Recognizing a helical surface on a Glomeraceae BTB domain-containing protein

A surface that mixes hydrocarbon with charge poses a double problem: a binder must cover the greasy side chains without stranding the charged ones away from water. The site on this BTB domain-containing protein from Glomeraceae was such a surface, with aliphatic and aromatic residues lying among glutamates and lysines on its helices. All structures and effects described here were computed, and none rests on a binding measurement.

The target sequence: MFLAFKSLHFKKLLEQIDKDSKAIVFHIEGVSYDCFYKLLYFIYTGKLDNNLTYEELIELYNESNWREIDDLKKIVSCRIINFVNENTWDELLLLGWKTKNDVIKNSAMKFVIDNWVKTKDTDKMRNLERVADIEWLEELIVAKLFGIGH

The starting design, a 69-residue minibinder: MKKLSEANLPKQGRIEFYQADDGSLRVKFPEDKDPQPPSKLRKLTADELIEVLDQIDQGQKEQAKEAAQ

This is the structural model for those sequences.
Amino acid sequence: MFLAFKSLHFKKLLEQIDKDSKAIVFHIEGVSYDCFYKLLYFIYTGKLDNNLTYEELIELYNESNWREIDDLKKIVSCRIINFVNENTWDELLLLGWKTKNDVIKNSAMKFVIDNWVKTKDTDKMRNLERVADIEWLEELIVAKLFGIGH
Amino acid sequence: MKKLSEANLPKQGRIEFYQADDGSLRVKFPEDKDPQPPSKLRKLTADELIEVLDQIDQGQKEQAKEAAQ
């Protein structure tokens, strides 16, 4: 339900999008106003703020992926990989794996390969064994032997 | 089943890597001499895969040390 618009400007934007594309019907339940605004702004202008936080990028990724806005998804994916680190590698590996995004997946796998000693005996690794398909470990071996993307 | 590579691992010795027709990874250990043909190799568990990864990493680091001398 679109309950949170206070501005005539936003109502006009929603009407224009709905009129221009039957595939884009926005229900803002479960998405922040800020994310929804950025998504609309990108659709109309092709522009995206360069200074988004990790959390903003993840929310925007999920929305762009679900709504199949490929140009936005590609831009956000390329920015997300700059946030791969010891605190995020497992979350990003799962995200890339489950959404079939090789850009994100391979960046997270590279982090594990480059930091194997630090990652192998972590709670993050044990949790991935429990919740993820075993095939990611098989792919990691292939990447270790032949390089990522092989 | 396709043979991918061999590696000489510190604890496991010479092991062979194969890719099954379904894309899954299979490994032949030197202790498995002729008990099974390559087409009958089982899938590894997550713990076994992590041990293989650890051995590959150790071997690659050892090779890098020797090359730097």
């Amino acid at each position: 339900m679109f309950l949170a618009f206070k501005s005539l400007h936003f109502k006009k934007l929603l009407e224009q999008i709905d009129k221009d594309s039957k595939a884009i019907v926005f229900h803002i339940e479960g998405v922040s106003y800020d994310c929804f605004y950025k998504l609309l702004y990108f659709i109309y202008t092709g522009k995206l703020d360069n200074n988004l936080t990790y959390e903003e990028l993840i929310e925007l990724y999920n929305e762009s992926n679900w709504r199949e806005i490929d140009d936005l998804k590609k831009i956000v994916s390329c920015r997300i990989i700059n946030f791969v680190n010891e605190n995020t590698w497992d979350e990003l590996l799962l995200l890339g794996w489950k959404t079939k995004n090789d850009v994100i997946k391979n960046s997270a796998m590279k982090f594990v390969i480059d930091n194997w000693v630090k990652t192998k005996d972590t709670d993050k690794m044990r949790n991935l064994e429990r919740v993820a398909d075993i095939e990611w470990l098989e792919e990691l071996i292939v990447a270790k032997l032949f390089g990522i993307g092989h | 089943m396709k043979k991918l590579s061999e590696a000489n691992l510190p604890k496991q010795g010479r092991i062979e890597f194969y890719q099954a027709d379904d894309g899954s990874l299979r490994v032949k250990f030197p202790e498995d001499k002729d008990p099974q043909p390559p087409s009958k190799l089982r899938k590894l568990t997550a713990d076994e895969l992590i041990e293989v990864l650890d051995q590959i990493d150790q071997g690659q680091k050892e090779q890098a040390k020797e090359a730097a001398q």

The binder laid its second helix along the site, with its strands reaching the target's Ile141, Leu145 and Phe146. Each design was made from, and compared with, the best one so far, called the baseline. Below, residues numbered above 100 are the target's and all others are the binder's.

The first edit was I50S, in the second helix, where Ile50 had rested against the target's Trp116, Met125, Glu129 and Leu137. The modelled interaction got weaker. Serine only grazed Trp116 and Glu129, and was probably too short to cover this largely nonpolar patch.

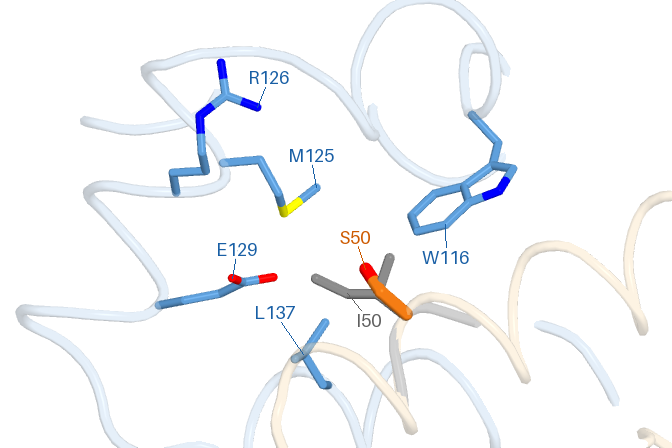
I50S near target Trp116, Met125, Arg126, Glu129 and Leu137, with the old side chain gray, the new one orange and target residues blue. The close-ups each come from a single predicted structure, whose polar contacts are dashed; a bond that most other predictions lack is treated as absent in the text.

L4V/A46G shortened Leu4, which touched Phe146 from the first strand, and Ala46, which met Glu129 and Ile134 from the second helix. The pair brought a predicted gain and became the baseline. Both new residues made only faint contact with the target, so the contacts offered no clear explanation.

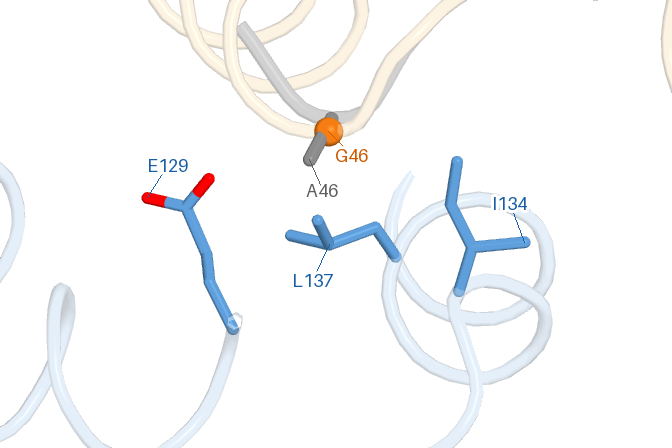
A46G with target Glu129, Ile134 and Leu137.

D47E/I50A altered the same isoleucine together with Asp47, which had formed a salt bridge with Arg126 while lying near the like charge of Glu129. A large predicted loss followed. Glu47 lacked the bridge, and Ala50 no longer reached Met125 or Leu137. Either change could have contributed, although the second echoed the result with serine.

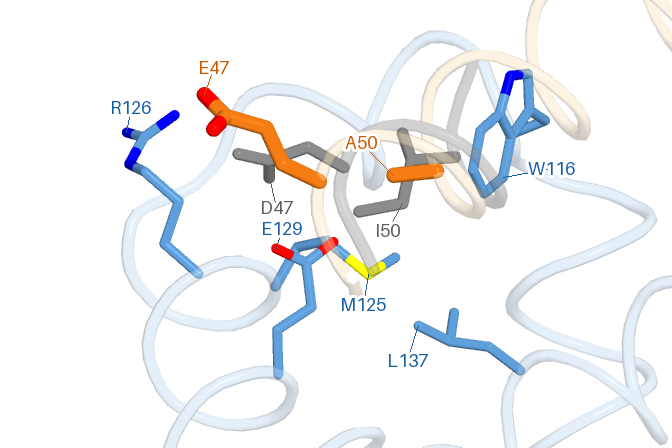
I50A and D47E with target Trp116, Met125, Arg126, Glu129 and Leu137.

In F17W/V52H, the residues replaced were Phe17, on the second strand against Ile141 and Leu145, and Val52, on the second helix against Ile141. The combination was predicted to be harmful. Both new rings kept those partners, but binder Leu25 lost Ile141, perhaps because the added bulk crowded it.

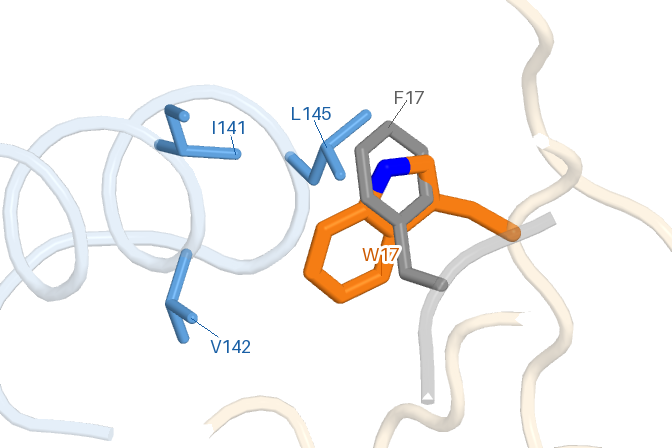
F17W with target Ile141, Val142 and Leu145.

D54Y replaced a second-helix aspartate that hydrogen-bonded to Trp116 and formed a salt bridge with Lys120. The modelled interaction became much weaker. Tyrosine kept neither bond and merely brushed Trp116. A compact carboxylate, able to accept a hydrogen bond and balance a lysine at once, evidently suited this spot better than a neutral ring.

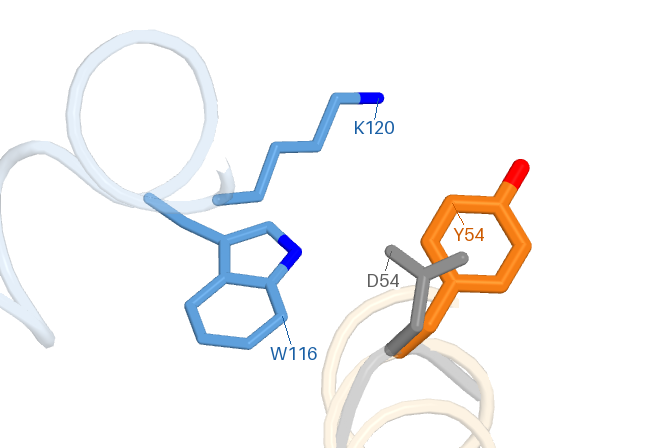
D54Y with target Trp116 and Lys120.

L25H/L49F changed two leucines. On the third strand, Leu25 touched Glu138 and Ile141 and made a backbone hydrogen bond to Glu138; on the second helix, Leu49 sat among Ile134, Leu137, Glu138 and Ile141. The edits were expected to reduce affinity. Phe49 retained its neighbors, whereas His25 lay by Val142 and Phe146 and hydrogen-bonded to the backbone of His150. The new contacts apparently did not make up for those surrendered.

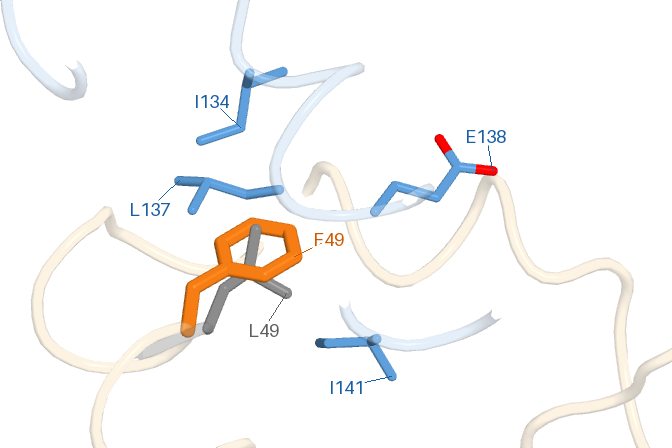
L49F with target Ile134, Leu137, Glu138 and Ile141.

F17W/D57E/Q60K combined the tryptophan edit with two farther along the second helix. Asp57 had touched Trp116 and formed a salt bridge with Lys144, to which Gln60 hydrogen-bonded. This design was predicted to be very harmful. Trp17 kept its partners and Glu57 kept the bridge, but Lys60 bonded only to the backbone of Lys144. Placing one lysine beside another may have been costly, though no edit was isolated.

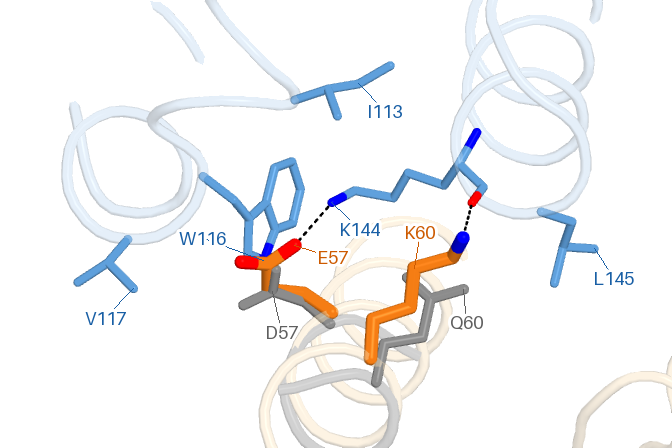
D57E and Q60K with target Ile113, Trp116, Val117, Lys144 and Leu145.

I50K returned to the isoleucine lying against Trp116, Met125, Glu129 and Leu137. The modelled interaction got stronger, and the edit was carried forward. Lys50 preserved those contacts and added a salt bridge with Glu129. Its methylene chain probably supplied the cover that serine and alanine could not, while its charged tip complemented the glutamate.

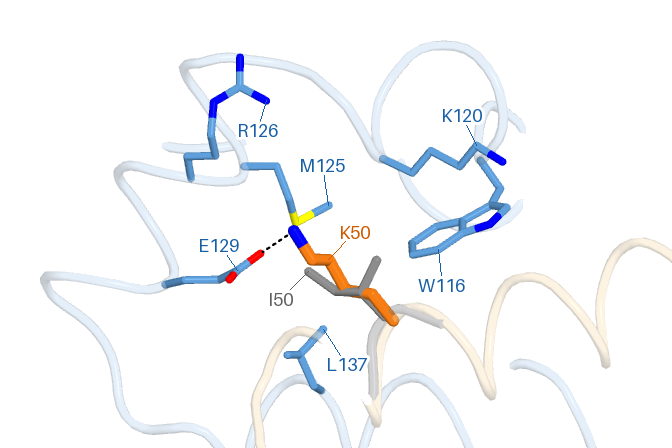
I50K with target Trp116, Lys120, Met125, Arg126, Glu129 and Leu137.

Q19W/D47R/I56Y involved Gln19, on the second strand against Phe146, and two second-helix residues, Asp47 near Glu129 and Ile56 against Leu145. The outcome was a large predicted loss. The binder could no longer be placed reliably, leaving no new contacts to interpret. All three replacements were larger, so crowding was one possibility.

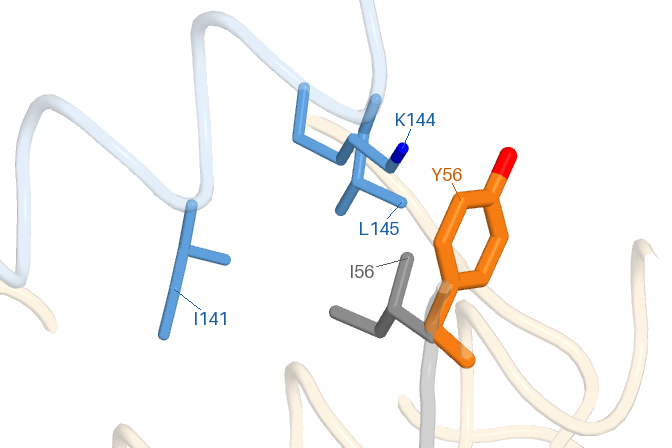
I56Y with target Ile141, Lys144 and Leu145.

Q60A removed the amide of Gln60, which lay along Lys144 and hydrogen-bonded to both its side chain and its backbone. This single edit was expected to reduce affinity sharply. Alanine hardly reached the lysine. Together with the Lys60 design, it suggested that a neutral side chain able to both donate and accept hydrogen bonds was valuable here.

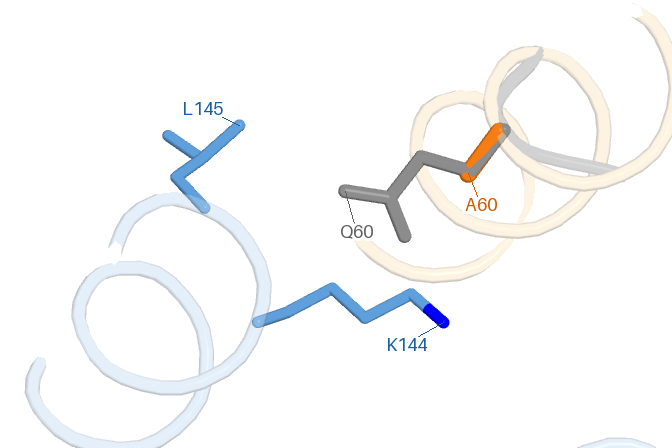
Q60A with target Lys144 and Leu145.

F17V/T45I/L49M altered Phe17, then touching Leu145, Thr45, a loop residue skimming Ile134, and Leu49, which contacted Ile134 and Leu137. The modelled interaction was far weaker, and the binding arrangement was too uncertain to read. Every replacement was hydrophobic, which hinted that nonpolar character alone was insufficient.

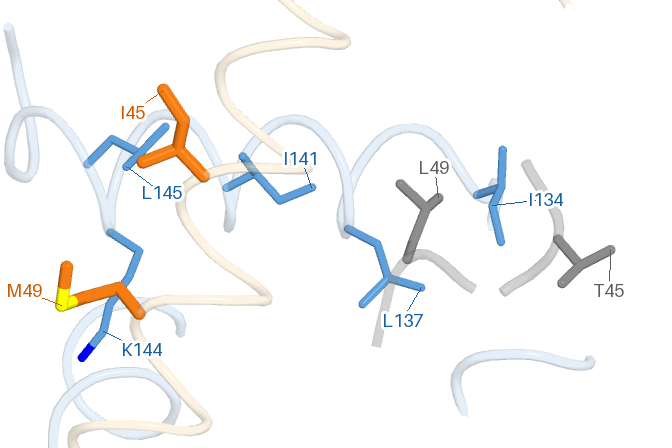
L49M and T45I, laid onto the earlier design's pose, with target Ile134, Leu137, Ile141, Lys144 and Leu145.

P38A exchanged a first-helix proline that had only fleeting contact with Glu138. It was predicted to be helpful and joined the baseline. Ala38 had no persistent target partner, so contacts did not account for the gain. An effect on the binder's own backbone, which proline constrains, was conceivable.

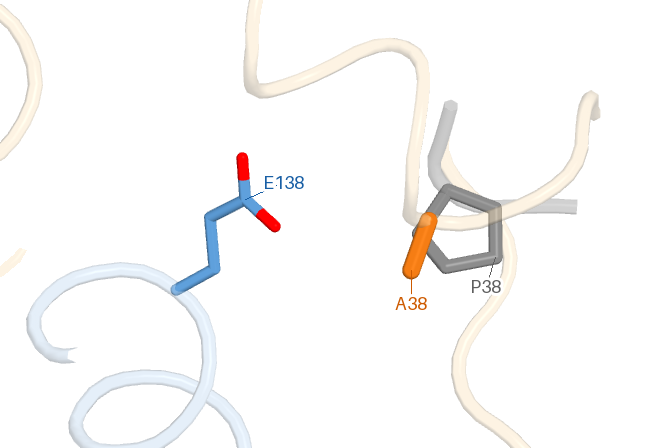
P38A with target Glu138.

D47E/D54Y paired two edits seen earlier, at Asp47 near Glu129 and at Asp54, still bonded to Trp116 and Lys120. A heavy predicted loss resulted, and no dependable model of the complex emerged. The earlier result for D54Y alone suggested that tyrosine could have been sufficient cause.

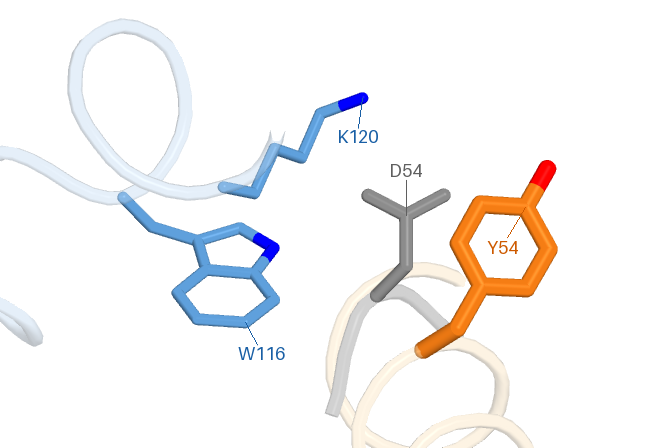
D54Y with target Trp116 and Lys120.

L25D put a carboxylate in place of Leu25, which in this baseline leaned on Val142 and Phe146. The edit was predicted to be strongly harmful. Asp25 kept Phe146 and hydrogen-bonded to His150, but lost Val142. Holding a charge against nonpolar side chains probably cost more than the bond repaid.

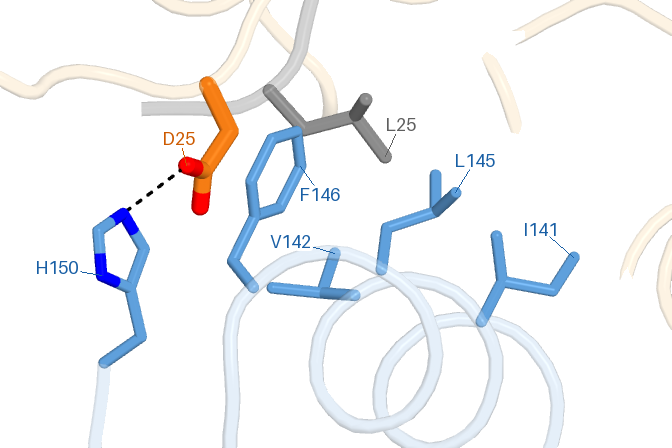
L25D with target Ile141, Val142, Leu145, Phe146 and His150.

R42N/L49E/V52A changed Arg42, which formed salt bridges from the first helix to Glu135 and Glu138, along with Leu49, against Ile134 and Leu137, and Val52, against Ile141. The set was expected to reduce affinity greatly. Asn42 made neither bridge, Glu49 retained only Leu137, and Ala52 lost steady contact. Charge pairing and nonpolar cover had been removed together, so their shares could not be separated.

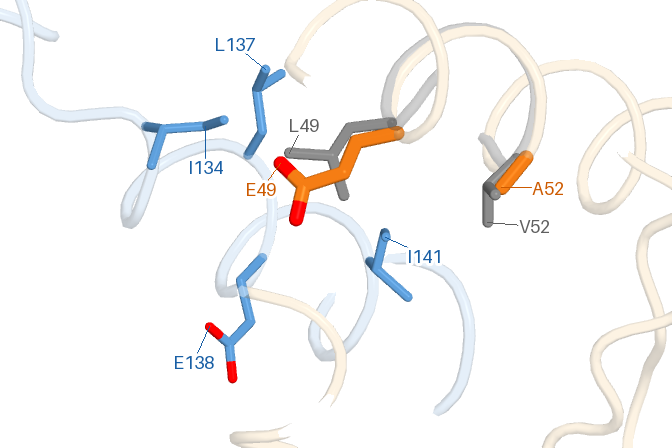
L49E and V52A with target Ile134, Leu137, Glu138 and Ile141.

L25A/G46A/V52I involved Leu25, by Val142 and Phe146, Gly46, loosely adjoining Glu129, Ile134 and Leu137, and Val52, on Ile141. These edits were expected to enhance affinity and formed the new baseline. Ala25 and Ile52 kept their predecessors' partners, and the restored Ala46 met Glu129. In the binder's first helix, the Ser39 backbone now hydrogen-bonded to Glu138, Leu41 reached Ile141 and Arg42 touched Ile134. The binder may have seated more snugly, but no single edit could be credited.

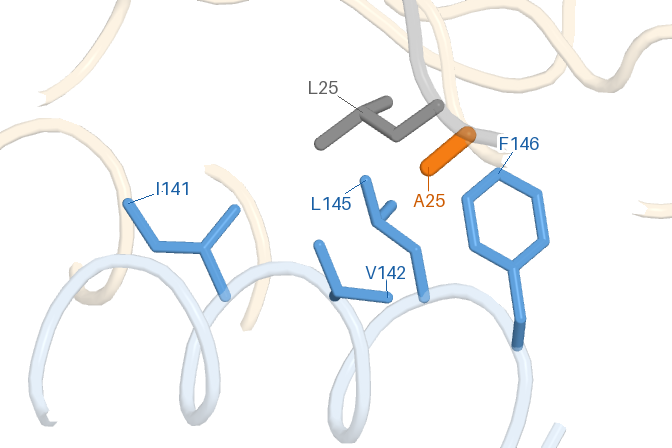
L25A with target Ile141, Val142, Leu145 and Phe146.

Y18F removed the hydroxyl from Tyr18, a second-strand residue in marginal contact with Phe146. The edit was predicted to be harmless, with no clear gain, and was not kept. Phe18 stayed equally peripheral, suggesting that the hydroxyl contributed little.

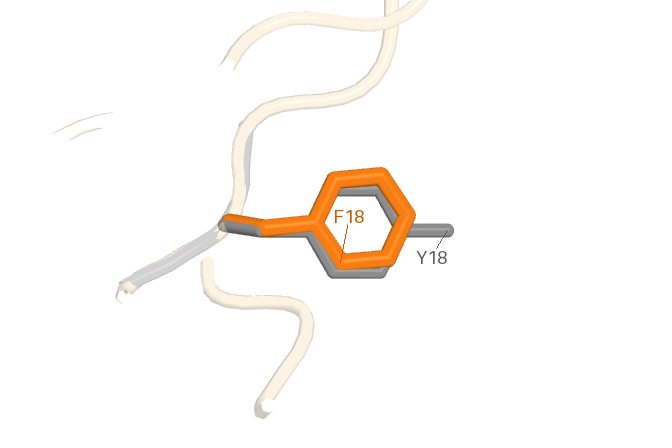
Y18F, with no target residue near enough to be drawn.

L53V shortened Leu53, which lay in the middle of the second helix against Trp116, Leu140, Ile141 and Lys144. The modelled interaction was essentially unchanged, and the baseline stood. Valine lost Lys144 but kept the hydrophobic partners, which probably mattered more.

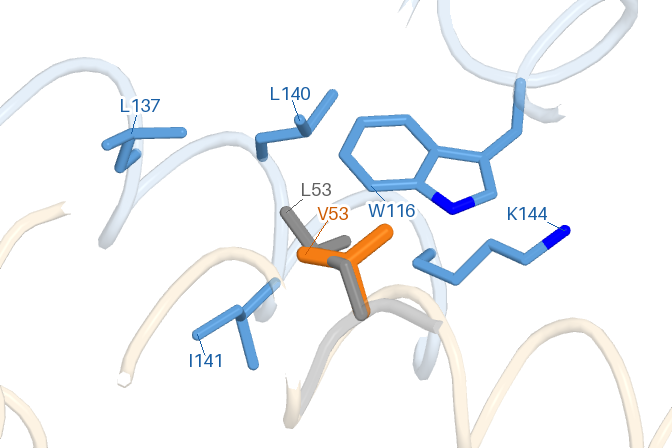
L53V with target Trp116, Leu137, Leu140, Ile141 and Lys144.

The best design overall was therefore the one produced by L25A/G46A/V52I. It differed from the start by L4V/L25A/P38A/I50K/V52I, position 46 having returned to alanine. Its interface was modelled with confidence, and its predicted interaction was far stronger than that of the starting design.

The final sequence: MKKVSEANLPKQGRIEFYQADDGSARVKFPEDKDPQPASKLRKLTADELKEILDQIDQGQKEQAKEAAQ

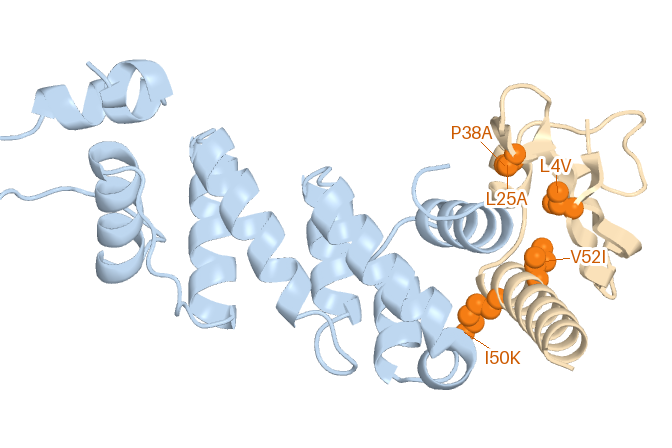
The whole final complex, with the target pale blue, the binder pale orange and side chains that differ from the start as orange spheres.

For this target, the predictions favored a nonpolar center bordered by well-matched polar groups. Binder Leu49, Ile52, Leu53 and Ile56, helped by Phe17, covered the target's Ile134, Leu137, Leu140, Ile141 and Leu145, with valine also tolerated at 53. Position 25 suited a nonpolar side chain facing Val142 and Phe146, and alanine was large enough. Position 50 needed length to cover Trp116 and Met125, and did best with lysine, which also paired with Glu129.

At the border, the clearest predicted preferences were for Asp54 against Trp116 and Lys120, and for Gln60 against Lys144. Arg42, facing Glu135 and Glu138, and Asp57, facing Lys144, supplied further salt bridges, though neither was tested alone. The predictions argued against short side chains at 50, an acid at 25, and loss of the polar bonds at 54 or 60. Less certainly, since these came only in combinations, they also disfavored a charge at 49 and bulkier rings around the nonpolar center.